# Designing a minibinder against a Gloeothece MPN domain

The target is the MPN domain of PCC7424_2073, a UPF0758 protein from Gloeothece citriformis.

Target sequence: VEINDPVSAVAALSHDLMWQNQERFAIVLLNVKNQIIGTKLISIGTATETLVHPREIFREVLKQGATKLIIGHNHPSGNVAPSQEDIDLTEQLLKAATFLNFPLLDHLILGNGNHQSLRTVTDL

The starting binder has 65 residues and three helices: MSDSKFTEKELKKTKKFTQLLLKLDENDDEKLDKALDKLLEFISKDDVTKKEKIQMADKIIEELQ

A model of the two together, with the target as the first chain:
Amino acid sequence: VEINDPVSAVAALSHDLMWQNQERFAIVLLNVKNQIIGTKLISIGTATETLVHPREIFREVLKQGATKLIIGHNHPSGNVAPSQEDIDLTEQLLKAATFLNFPLLDHLILGNGNHQSLRTVTDL
Amino acid sequence: MSDSKFTEKELKKTKKFTQLLLKLDENDDEKLDKALDKLLEFISKDDVTKKEKIQMADKIIEELQ
Repeated sequence: VEINDPVSAVAALSHDLMWQNQERFAIVLLNVKNQIIGTKLISIGTATETLVHPREIFREVLKQGATKLIIGHNHPSGNVAPSQEDIDLTEQLLKAATFLNFPLLDHLILGNGNHQSLRTVTDL
Repeated sequence: MSDSKFTEKELKKTKKFTQLLLKLDENDDEKLDKALDKLLEFISKDDVTKKEKIQMADKIIEELQ
């Protein structure tokens, strides 16, 4: 499956995220042709600081031999507006991805059939 | 000067670092985790220049060999 727009990225993340009653954080790993080589659930539960460790994300990128990365999490309420914590995490991960030469293509928030890209409020 | 943009020489160095991390993934998850923790903490700092980030990567490479 190839990722070429936000809708395809939402579809790839929806099984793990869209309708869940707890916050989850997941990644989509892509090759150079934007084909999905894997998806991985990174965390389940609330609170951003203890749930998402950048090391866990980039370890998976390296282990799977991914070239590019999409990240996502859900808001069980269905309100997909980004929090400041979401913005800060996105900027932190973007710095790391840039240094390691693994493009971070998007961070998507999913919930109750809705989605929102963090590209509009971050340096993505 | 933006931290988001590297010269050709700098990109060559970051690519070499990434390739060494990929080699560690095959053989020693503990070393990989330590290298990532050290690097990710350092590069997240706003007061660190791009040159200093690359120098830290070089130091991590030396420690892993």

The site is mostly helical. One target stretch supplies F58 and L62 among the positively charged R55, R59 and K63. Another runs from K95 through F99 and L100 into a loop bearing N101 and F102.

All structures and binding outcomes here come from computation, not measurement. Each round mutates the baseline, the best design so far. Mutated positions belong to the binder, and the residues they contact belong to the target unless stated otherwise.

## Round 1: L32→E and L40→M

In helix 2, L32 grazes R59 and L62, while L40 rests against P54, R55, F58 and A96. On this prediction, the pair would make binding much weaker. No reliable pose emerges. Methionine may fit the leucine's niche poorly, or glutamate may disturb nonpolar packing.

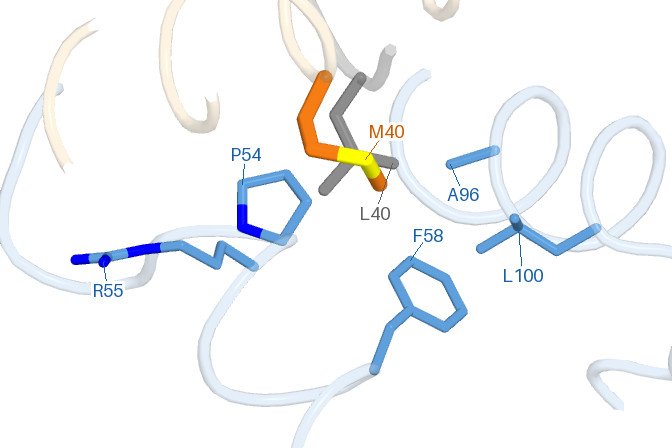
L40→M near target P54, R55, F58 and A96, with the old side chain gray, the new one orange and target residues blue. Each close-up shows one of several predicted models, with close polar atoms joined by dashes; the description keeps to bonds found in a majority of the models.

## Round 2: L39→T

L39, in helix 2, leans on F99. Were the binder to take on L39→T, the expected result would be essentially unchanged binding. Threonine still reaches F99, suggesting room for variation here. The baseline keeps leucine.

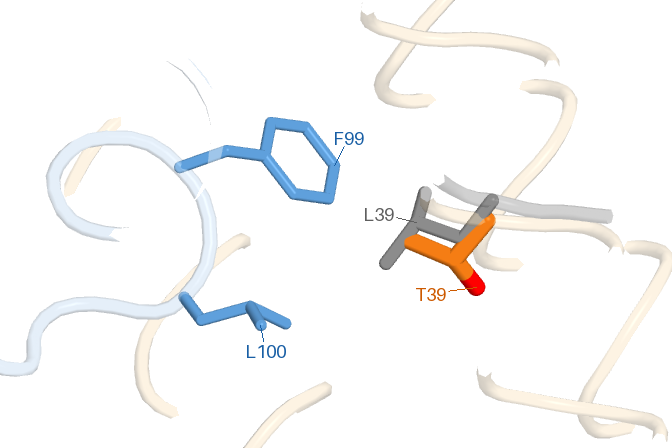
L39→T beside target F99 and L100.

## Round 3: D25→A

D25, in helix 1, lies against K63 without forming a salt bridge. Against the target, the D25→A form is predicted to perform far better than the baseline. Alanine touches both L62 and K63, and its backbone hydrogen-bonds to K63. A small, uncharged side chain probably lets the helix settle closer without burying a carboxylate. This becomes the baseline.

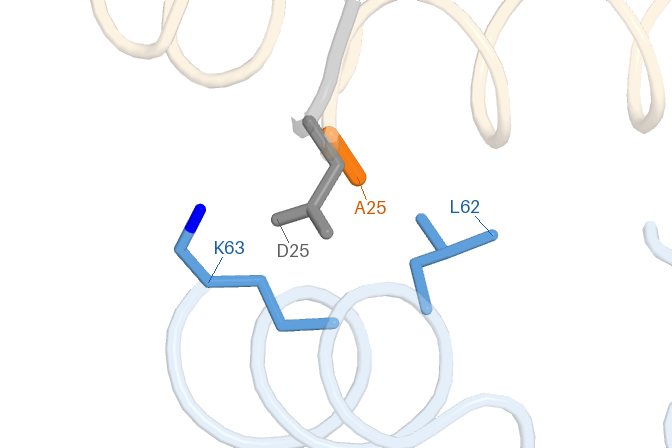
D25→A beside target L62 and K63.

## Round 4: L11→K, F17→W and L36→S

In helix 1, L11 brushes N101 and F17 contacts F99 and L100. In helix 2, L36 nestles among R55, F58, R59 and L62. In terms of predicted binding, the trio is a large step backward, with no dependable pose. Serine would leave much of L36's space empty, though the bulkier tryptophan or the lysine could also contribute.

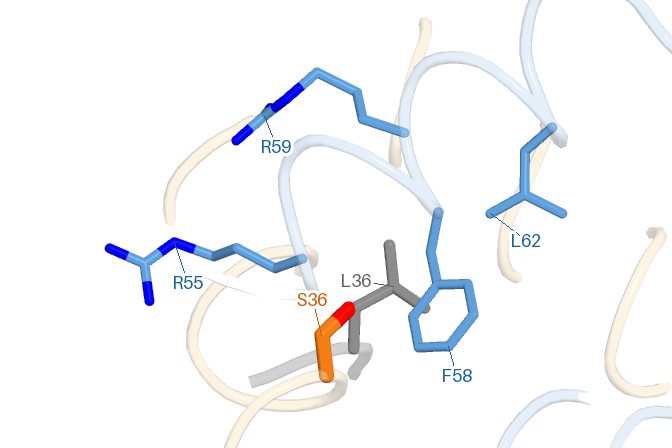
L36→S among target R55, F58, R59 and L62.

## Round 5: L21→I and D33→W

L21, in helix 1, touches L62. D33, in helix 2, lies against R55 and pairs with R59. The modelled variant performs far worse than the baseline.

I21 still meets L62, and W33 rests on R59 and L62. Binder D28 takes up a salt bridge with R59, but A25 loses its hold on L62 and K63. The large indole may push this region out of place, although isoleucine could share the blame.

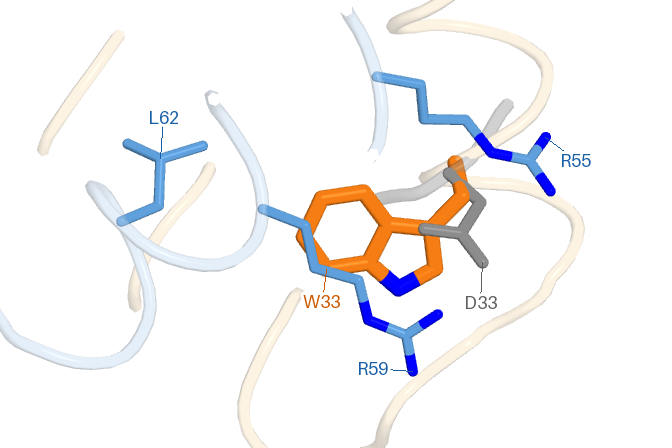
D33→W near target R55, R59 and L62.

## Round 6: D3→N

D3, in the N-terminal loop, has no lasting contact. On this prediction, D3→N would make little difference to binding. Asparagine only skims D123, so the position seems peripheral. The baseline stands.

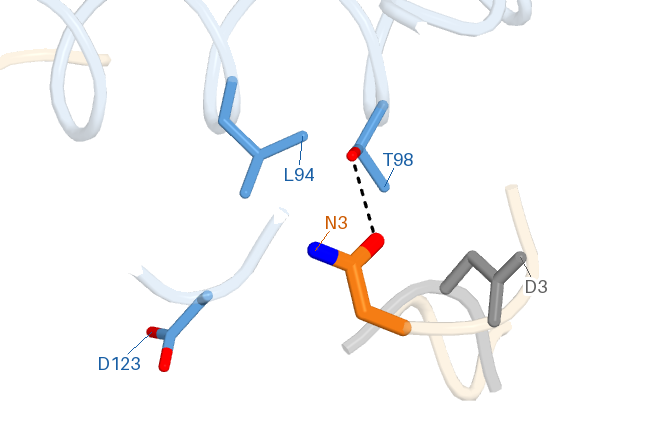
D3→N near target L94, T98 and D123.

## Round 7: K23→Y

K23, in helix 1, does not engage the target. Were the binder to take on K23→Y, predicted binding would stay about level. Tyrosine finds no partner either, and the mutation is not kept.

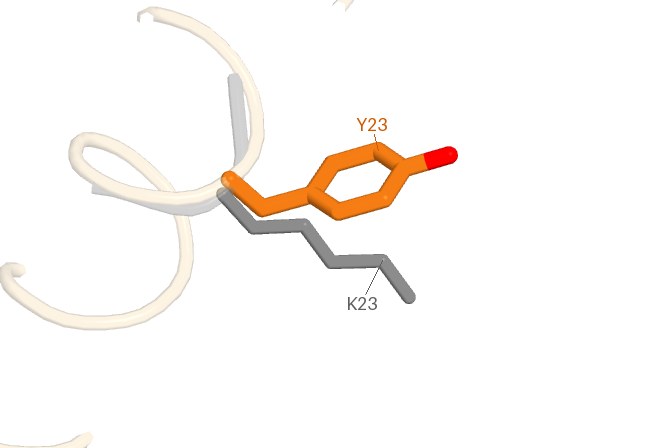
K23→Y, with no target residue close enough to show.

## Round 8: F6→L and I54→V

F6, in the N-terminal loop, lies on T98 and F99, and I54 in helix 3 just reaches F99. The doubly mutated form is predicted to perform worse than the baseline. Neither smaller side chain holds a contact, which suggests that covering F99 takes some reach.

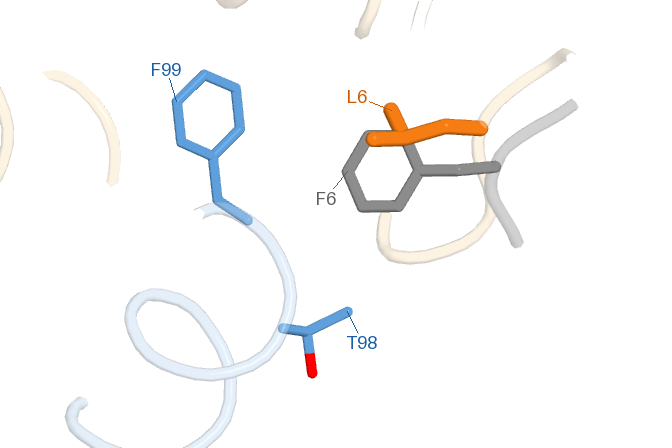
F6→L near target T98 and F99.

## Round 9: K15→Y and L21→I

In helix 1, K15 grazes N101 and L21 contacts L62. In terms of computed binding, this pair falls far behind the baseline. Y15 has no steady partner and I21 keeps L62, so the contacts explain little. L21→I features in both this loss and round 5, casting suspicion on a β-branched residue here, but neither round isolates it.

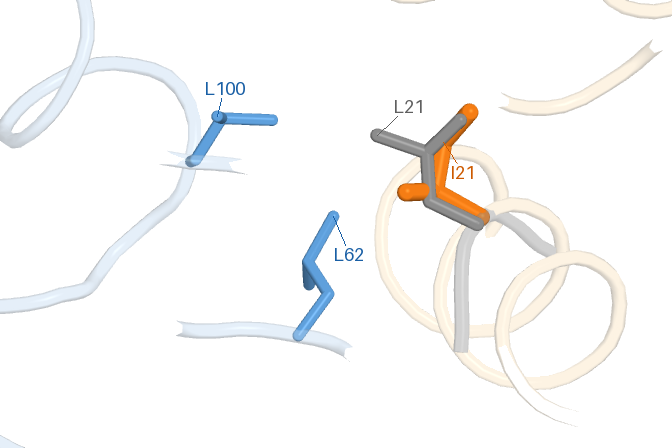
L21→I near target L62 and L100.

## Round 10: T14→E and L36→I

T14, in helix 1, touches F99 and hydrogen-bonds to N101, while L36 sits among R55, F58, R59 and L62. This variant is predicted to perform worse than the baseline.

I36 keeps the same partners, but E14 has none. Binder F6 lets go of F99 and T18 of F102, although I43 gains K95. A charge beside F99 may be unwelcome, or isoleucine's shape may shift the fit.

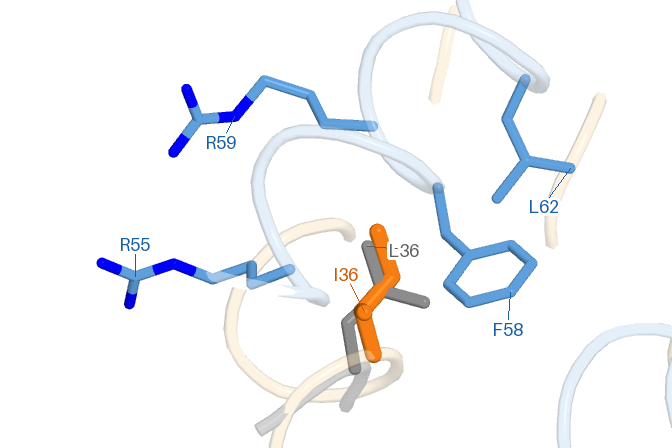
L36→I among target R55, F58, R59 and L62.

## Round 11: L39→I, I43→Q and K53→N

In helix 2, L39 contacts F99 and L100, and I43 contacts A96. K53, in helix 3, lies along F99. On this prediction, the set would make binding weaker.

All the new side chains touch F99, yet binder F6 and T14 lose it, and T14's hydrogen bond to N101 disappears. Polar amides may make a poorer cover for the aromatic ring.

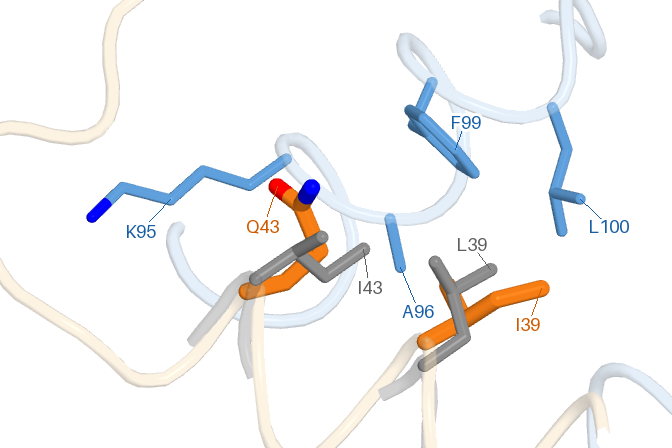
I43→Q and L39→I near target K95, A96, F99 and L100.

## Round 12: D3→N, T14→V and L39→I

D3 is free of the target, T14 meets F99 and N101, and L39 meets F99 and L100. Were the binder to take on these mutations, the predicted result would be improved binding.

V14 gives up the hydrogen bond and rests on F99 and L100, I39 keeps F99, and N3 brushes T98. Binder I54 now presses on F99 and I43 on K95, while F17 leaves F99. Valine replaces threonine's hydroxyl with a methyl, plausibly suiting this greasy patch. D3→N alone was neutral, but the credit cannot be firmly divided. All three enter the baseline.

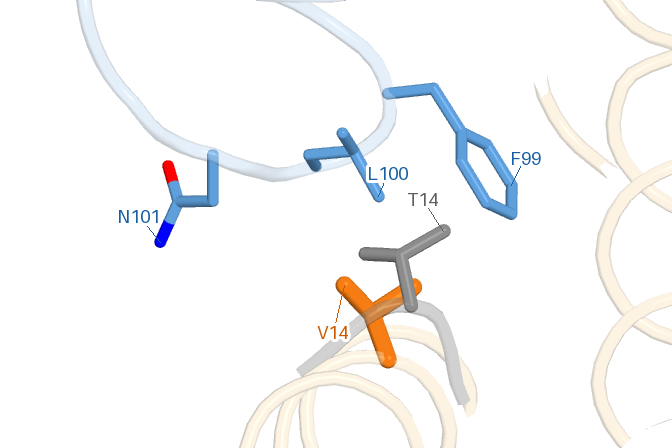
T14→V near target F99, L100 and N101.

## Round 13: K13→R and D58→E

Neither K13 in helix 1 nor D58 in helix 3 holds the target. The mutated form is expected to perform on a par with the baseline. Both swaps preserve charge and stay out of contact. Packing elsewhere reshuffles, mainly around F99 and L100, without evident benefit, and the baseline stands.

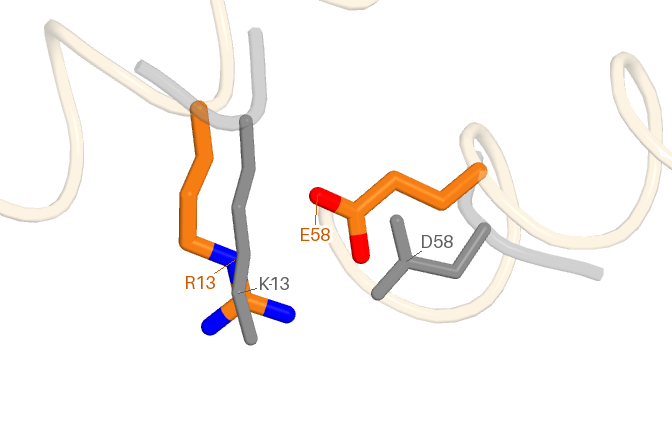
K13→R and D58→E, with no target residue within drawing range.

## Round 14: L22→G and D29→S

L22, in helix 1, sits against L62, and D29 in helix 2 forms a salt bridge with K63. In terms of predicted binding, the pair is a major setback.

Glycine hardly reaches L62, serine loses K63, and A25's backbone hydrogen bond goes too. Packing around F99 and L100 also shifts. Lost nonpolar cover, a lost charge pair and glycine's tendency to loosen helices could all contribute.

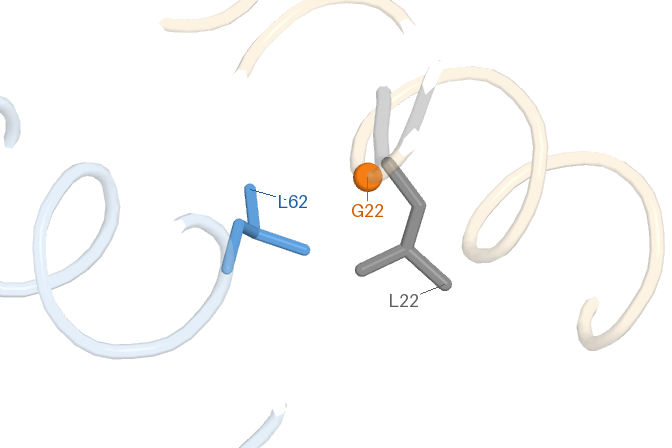
L22→G beside target L62.

## Round 15: L11→R and K45→R

L11 only brushes N101, and K45, in the loop after helix 2, has no steady partner. In the prediction, this variant performs better than the baseline. R11 lies against N101, while R45 stays free. Arginine's long, polar-tipped side chain may suit this loop edge, though it is not tested alone. Both mutations are kept.

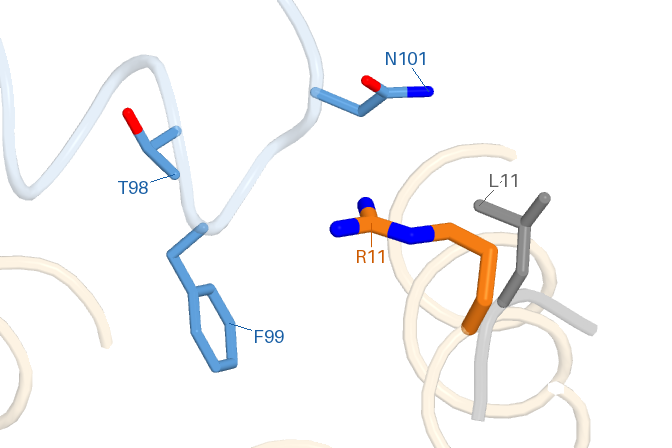
L11→R near target T98, F99 and N101.

## Round 16: K53→R

K53 rests on F99. On this prediction, K53→R would make binding weaker. Arginine retains F99 but brings its positive charge close to K95, so repulsion is a likely cost of this particular swap. Lysine stays.

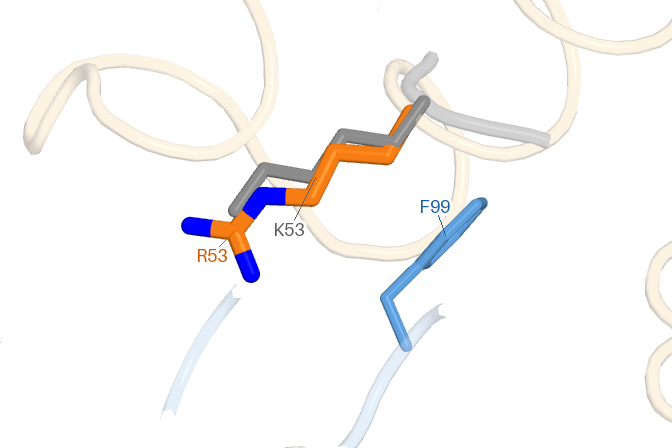
K53→R beside target F99.

## The final design

The best design comes from round 15 and carries D3→N, L11→R, T14→V, D25→A, L39→I and K45→R. It is predicted to bind far better than the starting binder, with a confidently modelled interface.

Final sequence: MSNSKFTEKERKKVKKFTQLLLKLAENDDEKLDKALDKILEFISRDDVTKKEKIQMADKIIEELQ

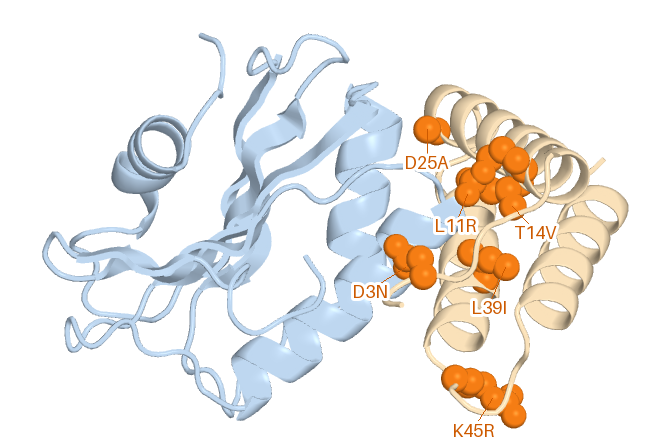
The final complex, with the target pale blue, the binder pale orange and side chains that differ from the start as orange spheres.

## What this target wants

The predictions favor nonpolar cover over two patches. Around target F99 and L100, it comes from binder F6, V14, F17, I39, I43, I54 and the stem of K53. Around target F58 and L62, it comes from leucines at binder positions 21, 22, 36 and 40. Small, uncharged alanine at 25 gives the clearest single predicted gain.

At the edges, the favored design pairs binder D29, D33, D37 and D46 with target K63, R59, R55 and K95, respectively. Binder T18 hydrogen-bonds to the backbone of L100, and R11 rests on N101.

The predictions argue against arginine at 53. More tentatively, since these mutations came in groups, they discourage shrinking or reshaping the interface leucines, shortening F6 or I54, removing the acids at 29 or 33, and placing glutamate at 14 or glutamine at 43. The changes tried at 13, 23 and 58, away from the target, offer no predicted benefit.